# Sculpting a minibinder against YtxJ

The target is the bacillithiol system redox-active protein YtxJ from unclassified Ignavibacteria, or possibly one domain of it.

Target sequence: MKELQKLKTLDEYNTFLNNQANHSDILLLKISSRCTISFVVQKIFELWFKGVDQETKLRCGIVDVVSAREISNQIAKDFSLKHESPQAIWLTKEKTVKWSESHHRITAEALQSCLTSR

Starting binder, 64 residues: DEFDFPIMKDANIEQIDKQLKILKIMLKSMEKQGNYDKELYDEVKEIYKKLKEIKKKRLYKKYQ

The two are predicted to dock like this:
């Protein structure tokens, strides 16, 4: 089942990341309520996600980097990535970074490619 | 950083220019798809138009 969750606390993030019972890929999407480009990227993601088959084993977590700065900092540490916003990070079920991009490079085509590739 | 693309009231001219370039790239990408979401496309065009008007007003004030 595809899932979408907004992560508001570090405990929610750690629980979300550690729940691997369903063998799913994880997409972390960092957005900012202070950022015009983040608004557009979030809309692109939502339209793409709506079209993903309900049975797809994908868990998506959305982080507002303004209200949840500690989660944003922890993501950068966990995956050794420079903080950017908007930023999308696609993790395999083994929690390795399969793909990451920022800003306008977060496209429906890129997201779909991550979903269909191994 | 998250403040490279601030909302319109907070953006300086250089940040506005950067956003205009990004938004144009996004619009062109949607146009290449051929079946892009029209409501999103129109919304992005409206944001682009508003930023251009803000830039125009600020450049006028800067050079008075």
């Amino acid at each position: 089942m595809k899932e979408l969750q907004k992560l508001k606390t570090l405990d929610e993030y750690n629980t979300f990341l550690n729940n691997q019972a369903n063998h799913s890929d994880i997409l972390l999407l960092k957005i900012s309520s202070r950022c015009t480009i983040s608004f557009v990227v979030q809309k692109i993601f939502e339209l793409w996600f709506k079209g993903v088959d309900q049975e797809t084993k994908l868990r998506c977590g959305i982080v507002d980097v303004v209200s949840a700065r500690e989660i944003s900092n922890q993501i950068a540490k966990d995956f050794s990535l420079k903080h950017e916003s908007p930023q999308a990070i696609w993790l395999t079920k083994e929690k390795t970074v399969k793909w990451s991009e920022s800003h306008h490079r977060i496209t429906a085509e890129a997201l779909q490619s991550c979903l269909t590739s191994r | 950083d998250e403040f490279d693309f601030p909302i319109m009231k907070d953006a300086n001219i250089e940040q506005i220019d950067k956003q205009l370039k990004i938004l144009k790239i996004m619009l062109k990408s949607m146009e290449k798809q051929g079946n892009y979401d029209k409501e999103l496309y129109d919304e992005v065009k409206e944001i682009y138009k508003k930023l251009k008007e803000i830039k125009k007003k600020r450049l006028y004030k800067k050079y008075q």

The site centers on a largely hydrophobic helical face of the target: Thr36, Ile37, Phe39, Val40, Ile44 and Leu47, with charged Lys43 among them. Target loops add Arg34, Cys35, His103 and His104. The binder meets this surface with an N-terminal loop and two helices.

Every structure and outcome here is computed, not measured. Each mutant carries swaps in the binder and is compared with the template, the best design so far.

## Mutant 1

With Asp4 to Pro, Val44 to Thr and Gln64 to Asn, predicted affinity is lower, so the template stays. Pro4 only grazes target Ser33, Thr44 keeps valine's contact with target Val40, and position 64 remains unengaged. The pose shifts, however: binder Phe5 trades target Ile37 and His103 for Thr36 and Phe39, and loses its backbone hydrogen bond to Thr36. Proline's rigidity may redirect the loop.

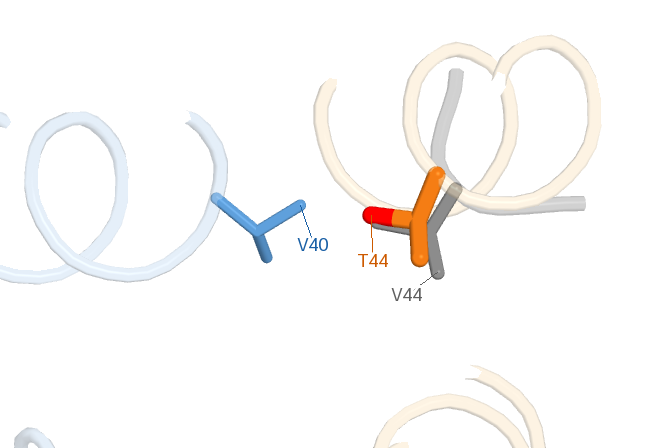
Val44 to Thr beside target Val40, with the old side chain gray, the new one orange and the target blue. These views use one predicted model apiece and draw its polar contacts as dashes; only those that persist from model to model count as bonds in the text.

## Mutant 2

Glu2 to Asp with Pro6 to Asn is computed to be favorable and becomes the template. Position 2 exchanges several faint contacts for one with target Phe39, and position 6 gives up its backbone hydrogen bond to target Thr36. The pose shifts, and binder Phe5 loses contacts while Phe3 settles against target Cys35 and Thr36. The backbone of binder Asp1 now hydrogen-bonds to target Lys43. The gain probably comes from this reseated loop.

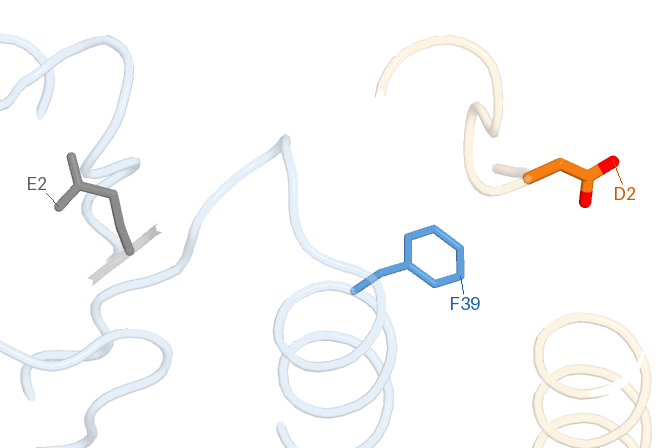
Glu2 to Asp near target Phe39, with the old binder laid onto the new pose.

## Mutant 3

Combining Asp1 to Pro, Leu23 to Ile and Met26 to Lys makes predicted affinity far lower. No reliable complex emerges, and the template stands. There, in the first helix, Leu23 rests on target Ile37 and Met26 lies against target Val40 and His104. Burying a lysine charge in that spot is a plausible cost, though either companion swap could contribute.

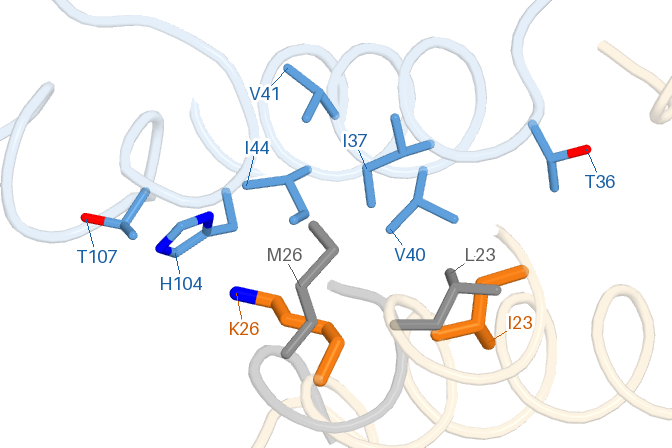
Met26 to Lys and Leu23 to Ile among target Ile37, Val40 and His104.

## Mutant 4

Asp2 to His and Glu43 to Leu leave predicted affinity about level, and neither is kept. His2 brushes target Phe39 as aspartate did. Leu43, in the second helix, keeps glutamate's packing against Phe39 but cannot form its salt bridge to target Lys43, and binder Asp1 also loses its bond to that lysine. The salt bridge therefore looks dispensable.

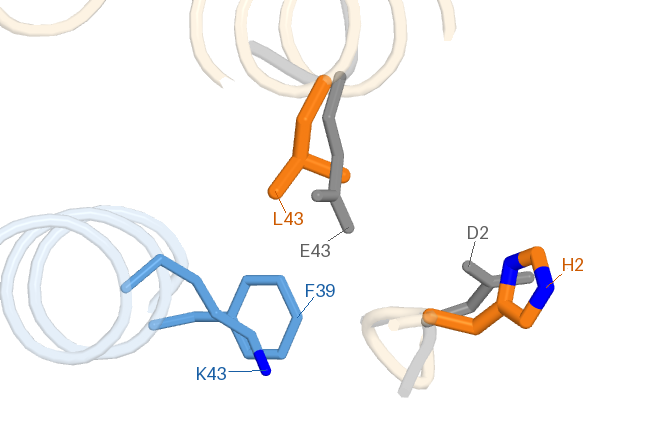
Glu43 to Leu and Asp2 to His near target Phe39 and Lys43.

## Mutant 5

Gln19 to Leu with Met26 to Tyr is computed to be strongly unfavorable, and the pair is dropped. The binder cannot be placed with confidence. In the template, Gln19 reaches from the first helix to make two hydrogen bonds with target Thr36, one to its backbone. Leucine's side chain can make neither, and a rigid tyrosine may fit poorly where flexible methionine sat.

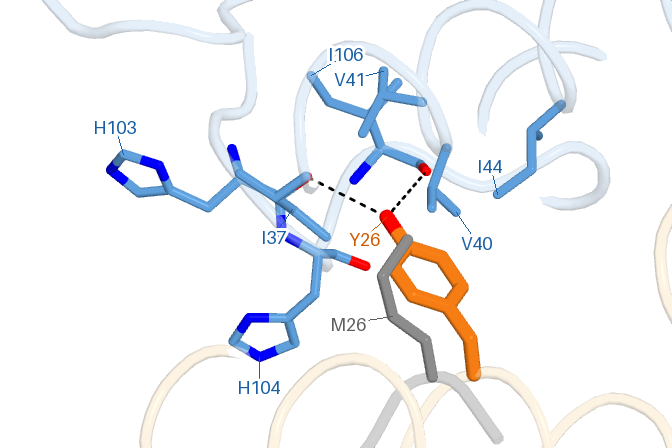
Met26 to Tyr amid target Ile37, Val40 and His104.

## Mutant 6

After Leu40 to Val and Glu43 to Pro, predicted affinity is much lower, so both are discarded. The shorter Val40 meets target Ile44 instead of Leu47. Pro43 touches target Lys43 but loses the salt bridge and the contact with target Phe39. Proline lacks the backbone NH that a helix needs, so distortion may explain why binder Ile25 and Asp37 also lose their contacts.

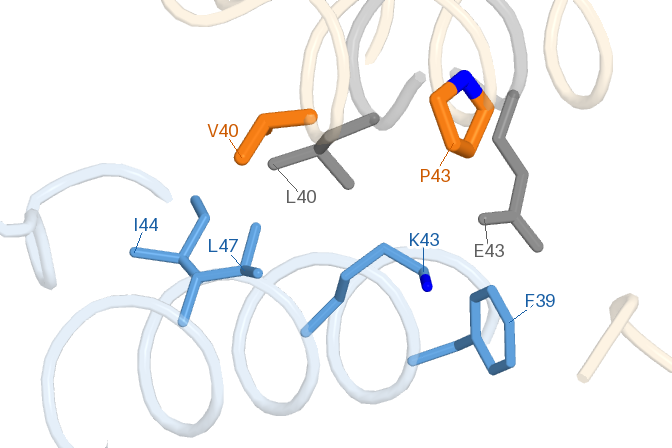
Leu40 to Val and Glu43 to Pro facing target Phe39, Lys43, Ile44 and Leu47.

## Mutant 7

Phe3 to Tyr, Met8 to Asp and Gln19 to Met together give far lower predicted affinity and are set aside. No dependable pose is found. The template's Phe3 nestles against target Cys35, Thr36 and Phe39, where an added hydroxyl may be unwelcome, while Met8 only skims target Arg34. Methionine at 19, like leucine, forfeits the hydrogen bonds to Thr36.

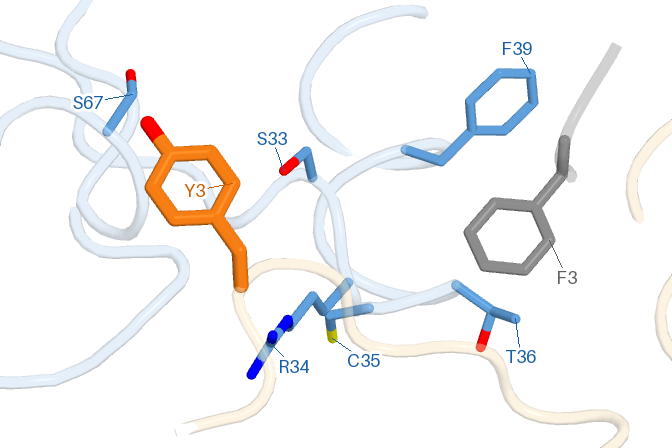
Phe3 to Tyr near target Cys35, Thr36 and Phe39, with the mutant laid onto the earlier design's pose.

## Mutant 8

The pairing of Phe3 to Met and Ile25 to Lys is computed to be highly unfavorable, leaving the template in place. The modelled placement is too uncertain to read contacts from. Methionine lacks the flat ring that covered target Cys35, Thr36 and Phe39, and lysine puts a charge where Ile25 met target His104. Either could be responsible.

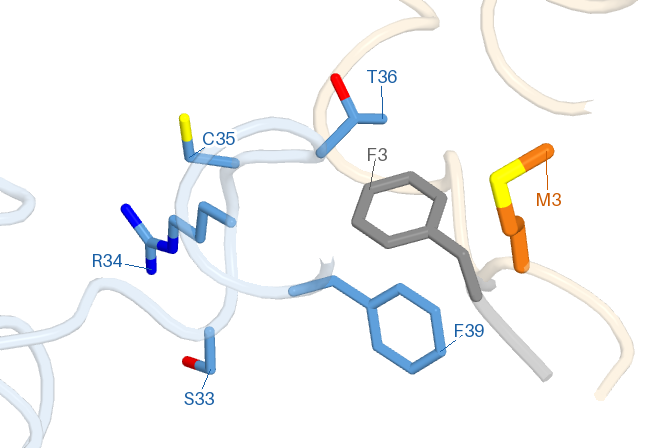
Phe3 to Met beside target Cys35, Thr36 and Phe39.

## Mutant 9

Asp2 to His with Asp42 to Gln gives higher predicted affinity, and this mutant takes over as template. His2 still just skims target Phe39, and position 42, in the second helix, has no lasting target contact before or after. Binder Gln33 gains a hydrogen bond to target Glu109. Both swaps remove a negative charge, but their own contacts do not explain the gain.

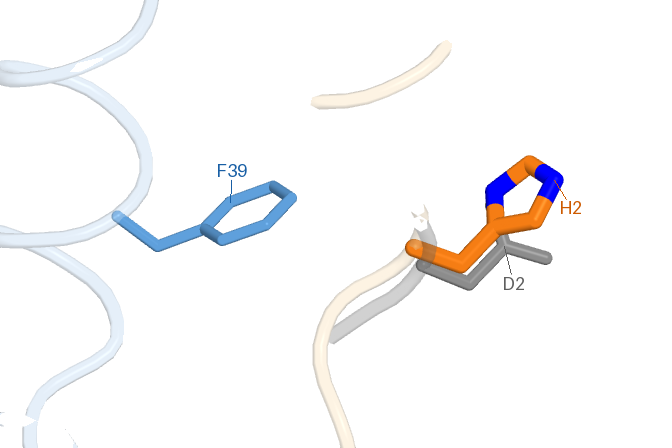
Asp2 to His next to target Phe39.

## Mutant 10

With Asp1 to Gln, Ile7 to Ala and Ser29 to Gln, predicted affinity is higher, and all three enter the template. Gln1 keeps the backbone bond to target Lys43, and Ala7 retains target Arg34 while letting go of Ser33. In the first helix, Gln29 hydrogen-bonds to the backbone of target His104, which serine did not reach, although binder Gln33 loses its bond to target Glu109. The longer reach may help, but no swap is tested alone.

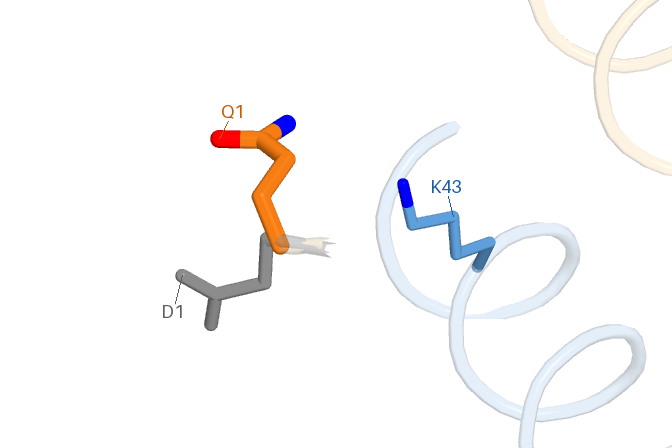
Asp1 to Gln beside target Lys43.

## Mutant 11

Predicted affinity is essentially unchanged by Lys61 to Tyr and Gln64 to Asn, so the template holds. These C-terminal positions engage the target neither before nor after. Binder Gln29 loses its bond to target His104, hinting that this bond is not essential.

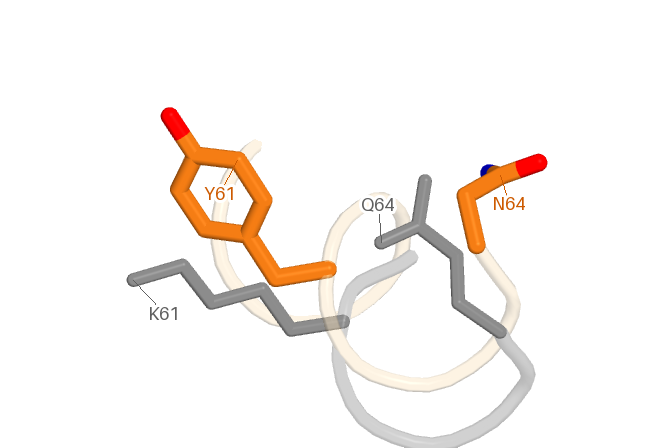
Lys61 to Tyr and Gln64 to Asn, with no target residue close enough to draw.

## Mutant 12

Ile25 to Ser with Asp37 to Phe is computed to be roughly neutral and is not adopted. Ser25 gives up target His104. Phe37, in the loop between the helices, covers target Ile44 as well as the Leu47 that aspartate touched. Binder Met30 and Tyr36 join that hydrophobic patch, while binder Ile22, Gln29 and Glu43 each lose an interaction. Gains and losses may cancel.

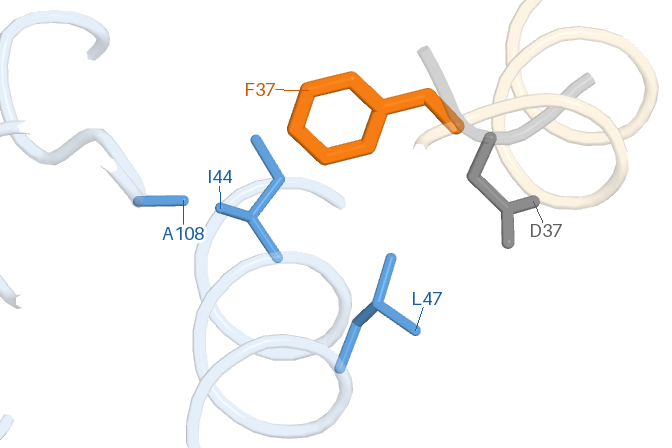
Asp37 to Phe against target Ile44 and Leu47.

## Mutant 13

Glu43 to Asp and Leu51 to Ile bring lower predicted affinity, and the template remains. Ile51 meets target Thr36 as leucine did. Asp43 keeps the salt bridge to target Lys43 but no longer reaches target Phe39. Mutant 4 made the opposite trade at no evident cost, suggesting that covering the ring matters more than pairing the charge.

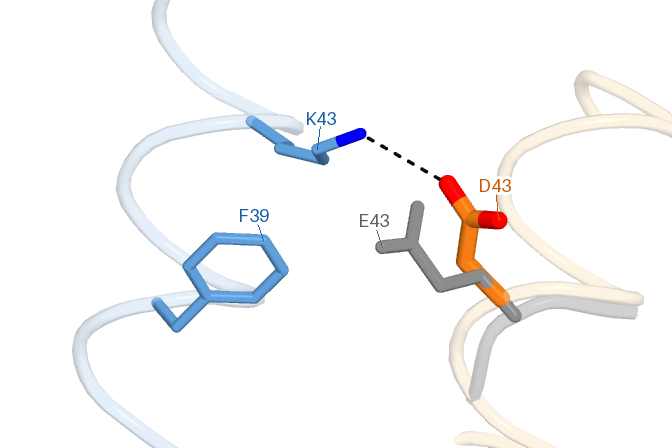
Glu43 to Asp near target Phe39 and Lys43.

## Mutant 14

Met8 to His plus Gln19 to Ala is computed to be very unfavorable and goes no further. His8 leans on target Thr36, which methionine only brushed. Ala19 loses both hydrogen bonds to Thr36 and hardly reaches target Ile37. All three replacements of Gln19 accompany large losses, which points to its amide, although each comes with other swaps.

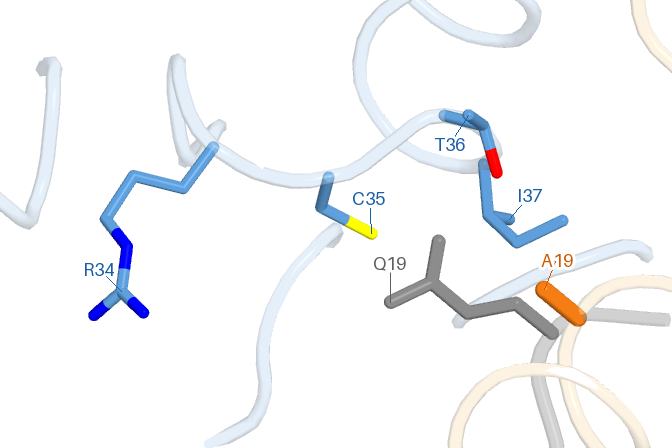
Gln19 to Ala beside target Thr36 and Ile37.

## Mutant 15

Ile22 to Thr and Val44 to Thr make little difference to predicted affinity, so the template is retained. Thr22 keeps target Ile37 and His104 but loses His103, and Thr44 still meets target Val40. Threonine's branched shape appears adequate at both positions, suggesting that Thr44 was not the main problem in mutant 1.

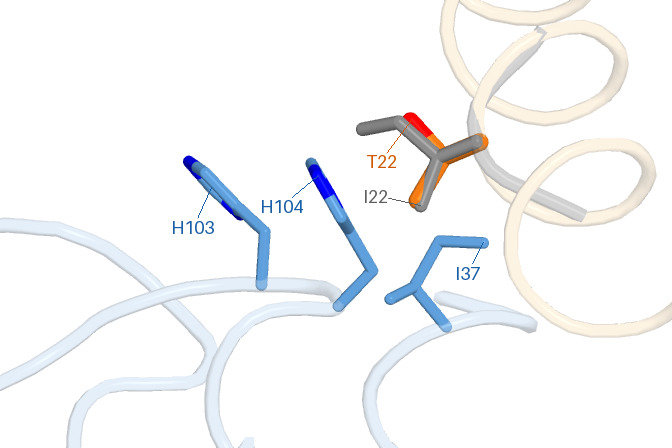
Ile22 to Thr among target Ile37, His103 and His104.

## Mutant 16

With Met30 to Glu, Asp37 to Glu and Val44 to Ser, predicted affinity is far lower, and none is carried forward. Glu30 exchanges light contact with target Val40 and Ile44 for packing against Leu47 and a salt bridge to Lys50. Glu37 loses target Leu47, and Ser44 meets target Lys43 instead of Val40. The salt bridge apparently cannot repay the reduced cover of the hydrophobic face.

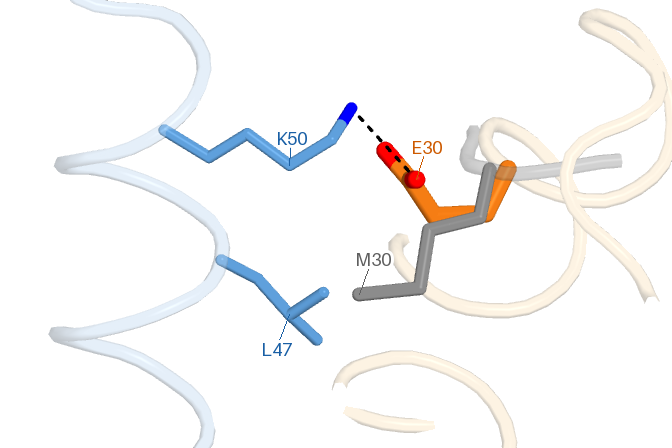
Met30 to Glu near target Leu47 and Lys50, with the old binder laid onto the new pose.

## The resulting design

The best design is mutant 10, with a confidently modelled interface and far higher predicted affinity than the start. It carries Asp1 to Gln, Glu2 to His, Pro6 to Asn, Ile7 to Ala, Ser29 to Gln and Asp42 to Gln.

Final sequence: QHFDFNAMKDANIEQIDKQLKILKIMLKQMEKQGNYDKELYQEVKEIYKKLKEIKKKRLYKKYQ

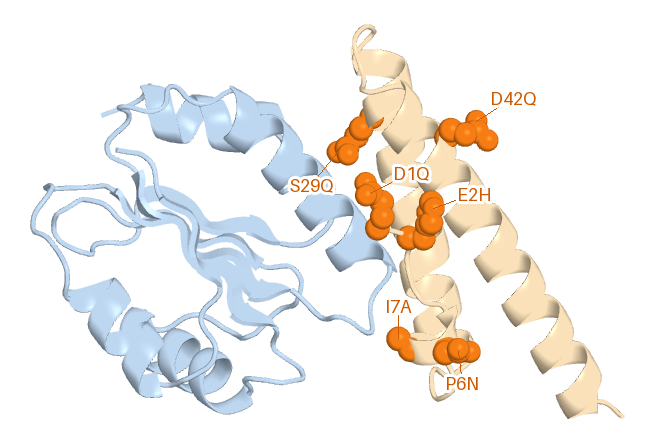
The final complex, with the target pale blue, the binder pale orange and side chains that differ from the start as orange spheres.

## What this target wants

The predictions favor a hydrophobic core with a precise polar anchor, though grouped swaps make each assignment an inference. Binder Gln19 supplies that anchor at target Thr36, and binder Phe3 lays a ring across target Cys35, Thr36 and Phe39. Nonpolar binder Leu23, Met26 and Leu40 cover the face from target Ile37 to Leu47.

Binder position 43 needs enough length to reach target Phe39, as glutamate or leucine has. Positions 22 and 44 accept threonine as well as their branched hydrophobic residues, and Gln29 offers a seemingly optional bond to target His104.

The predictions argue against replacing Gln19 or Phe3, putting charge or a bulky ring at 26, placing proline in the second helix, or trading hydrophobic cover for a salt bridge.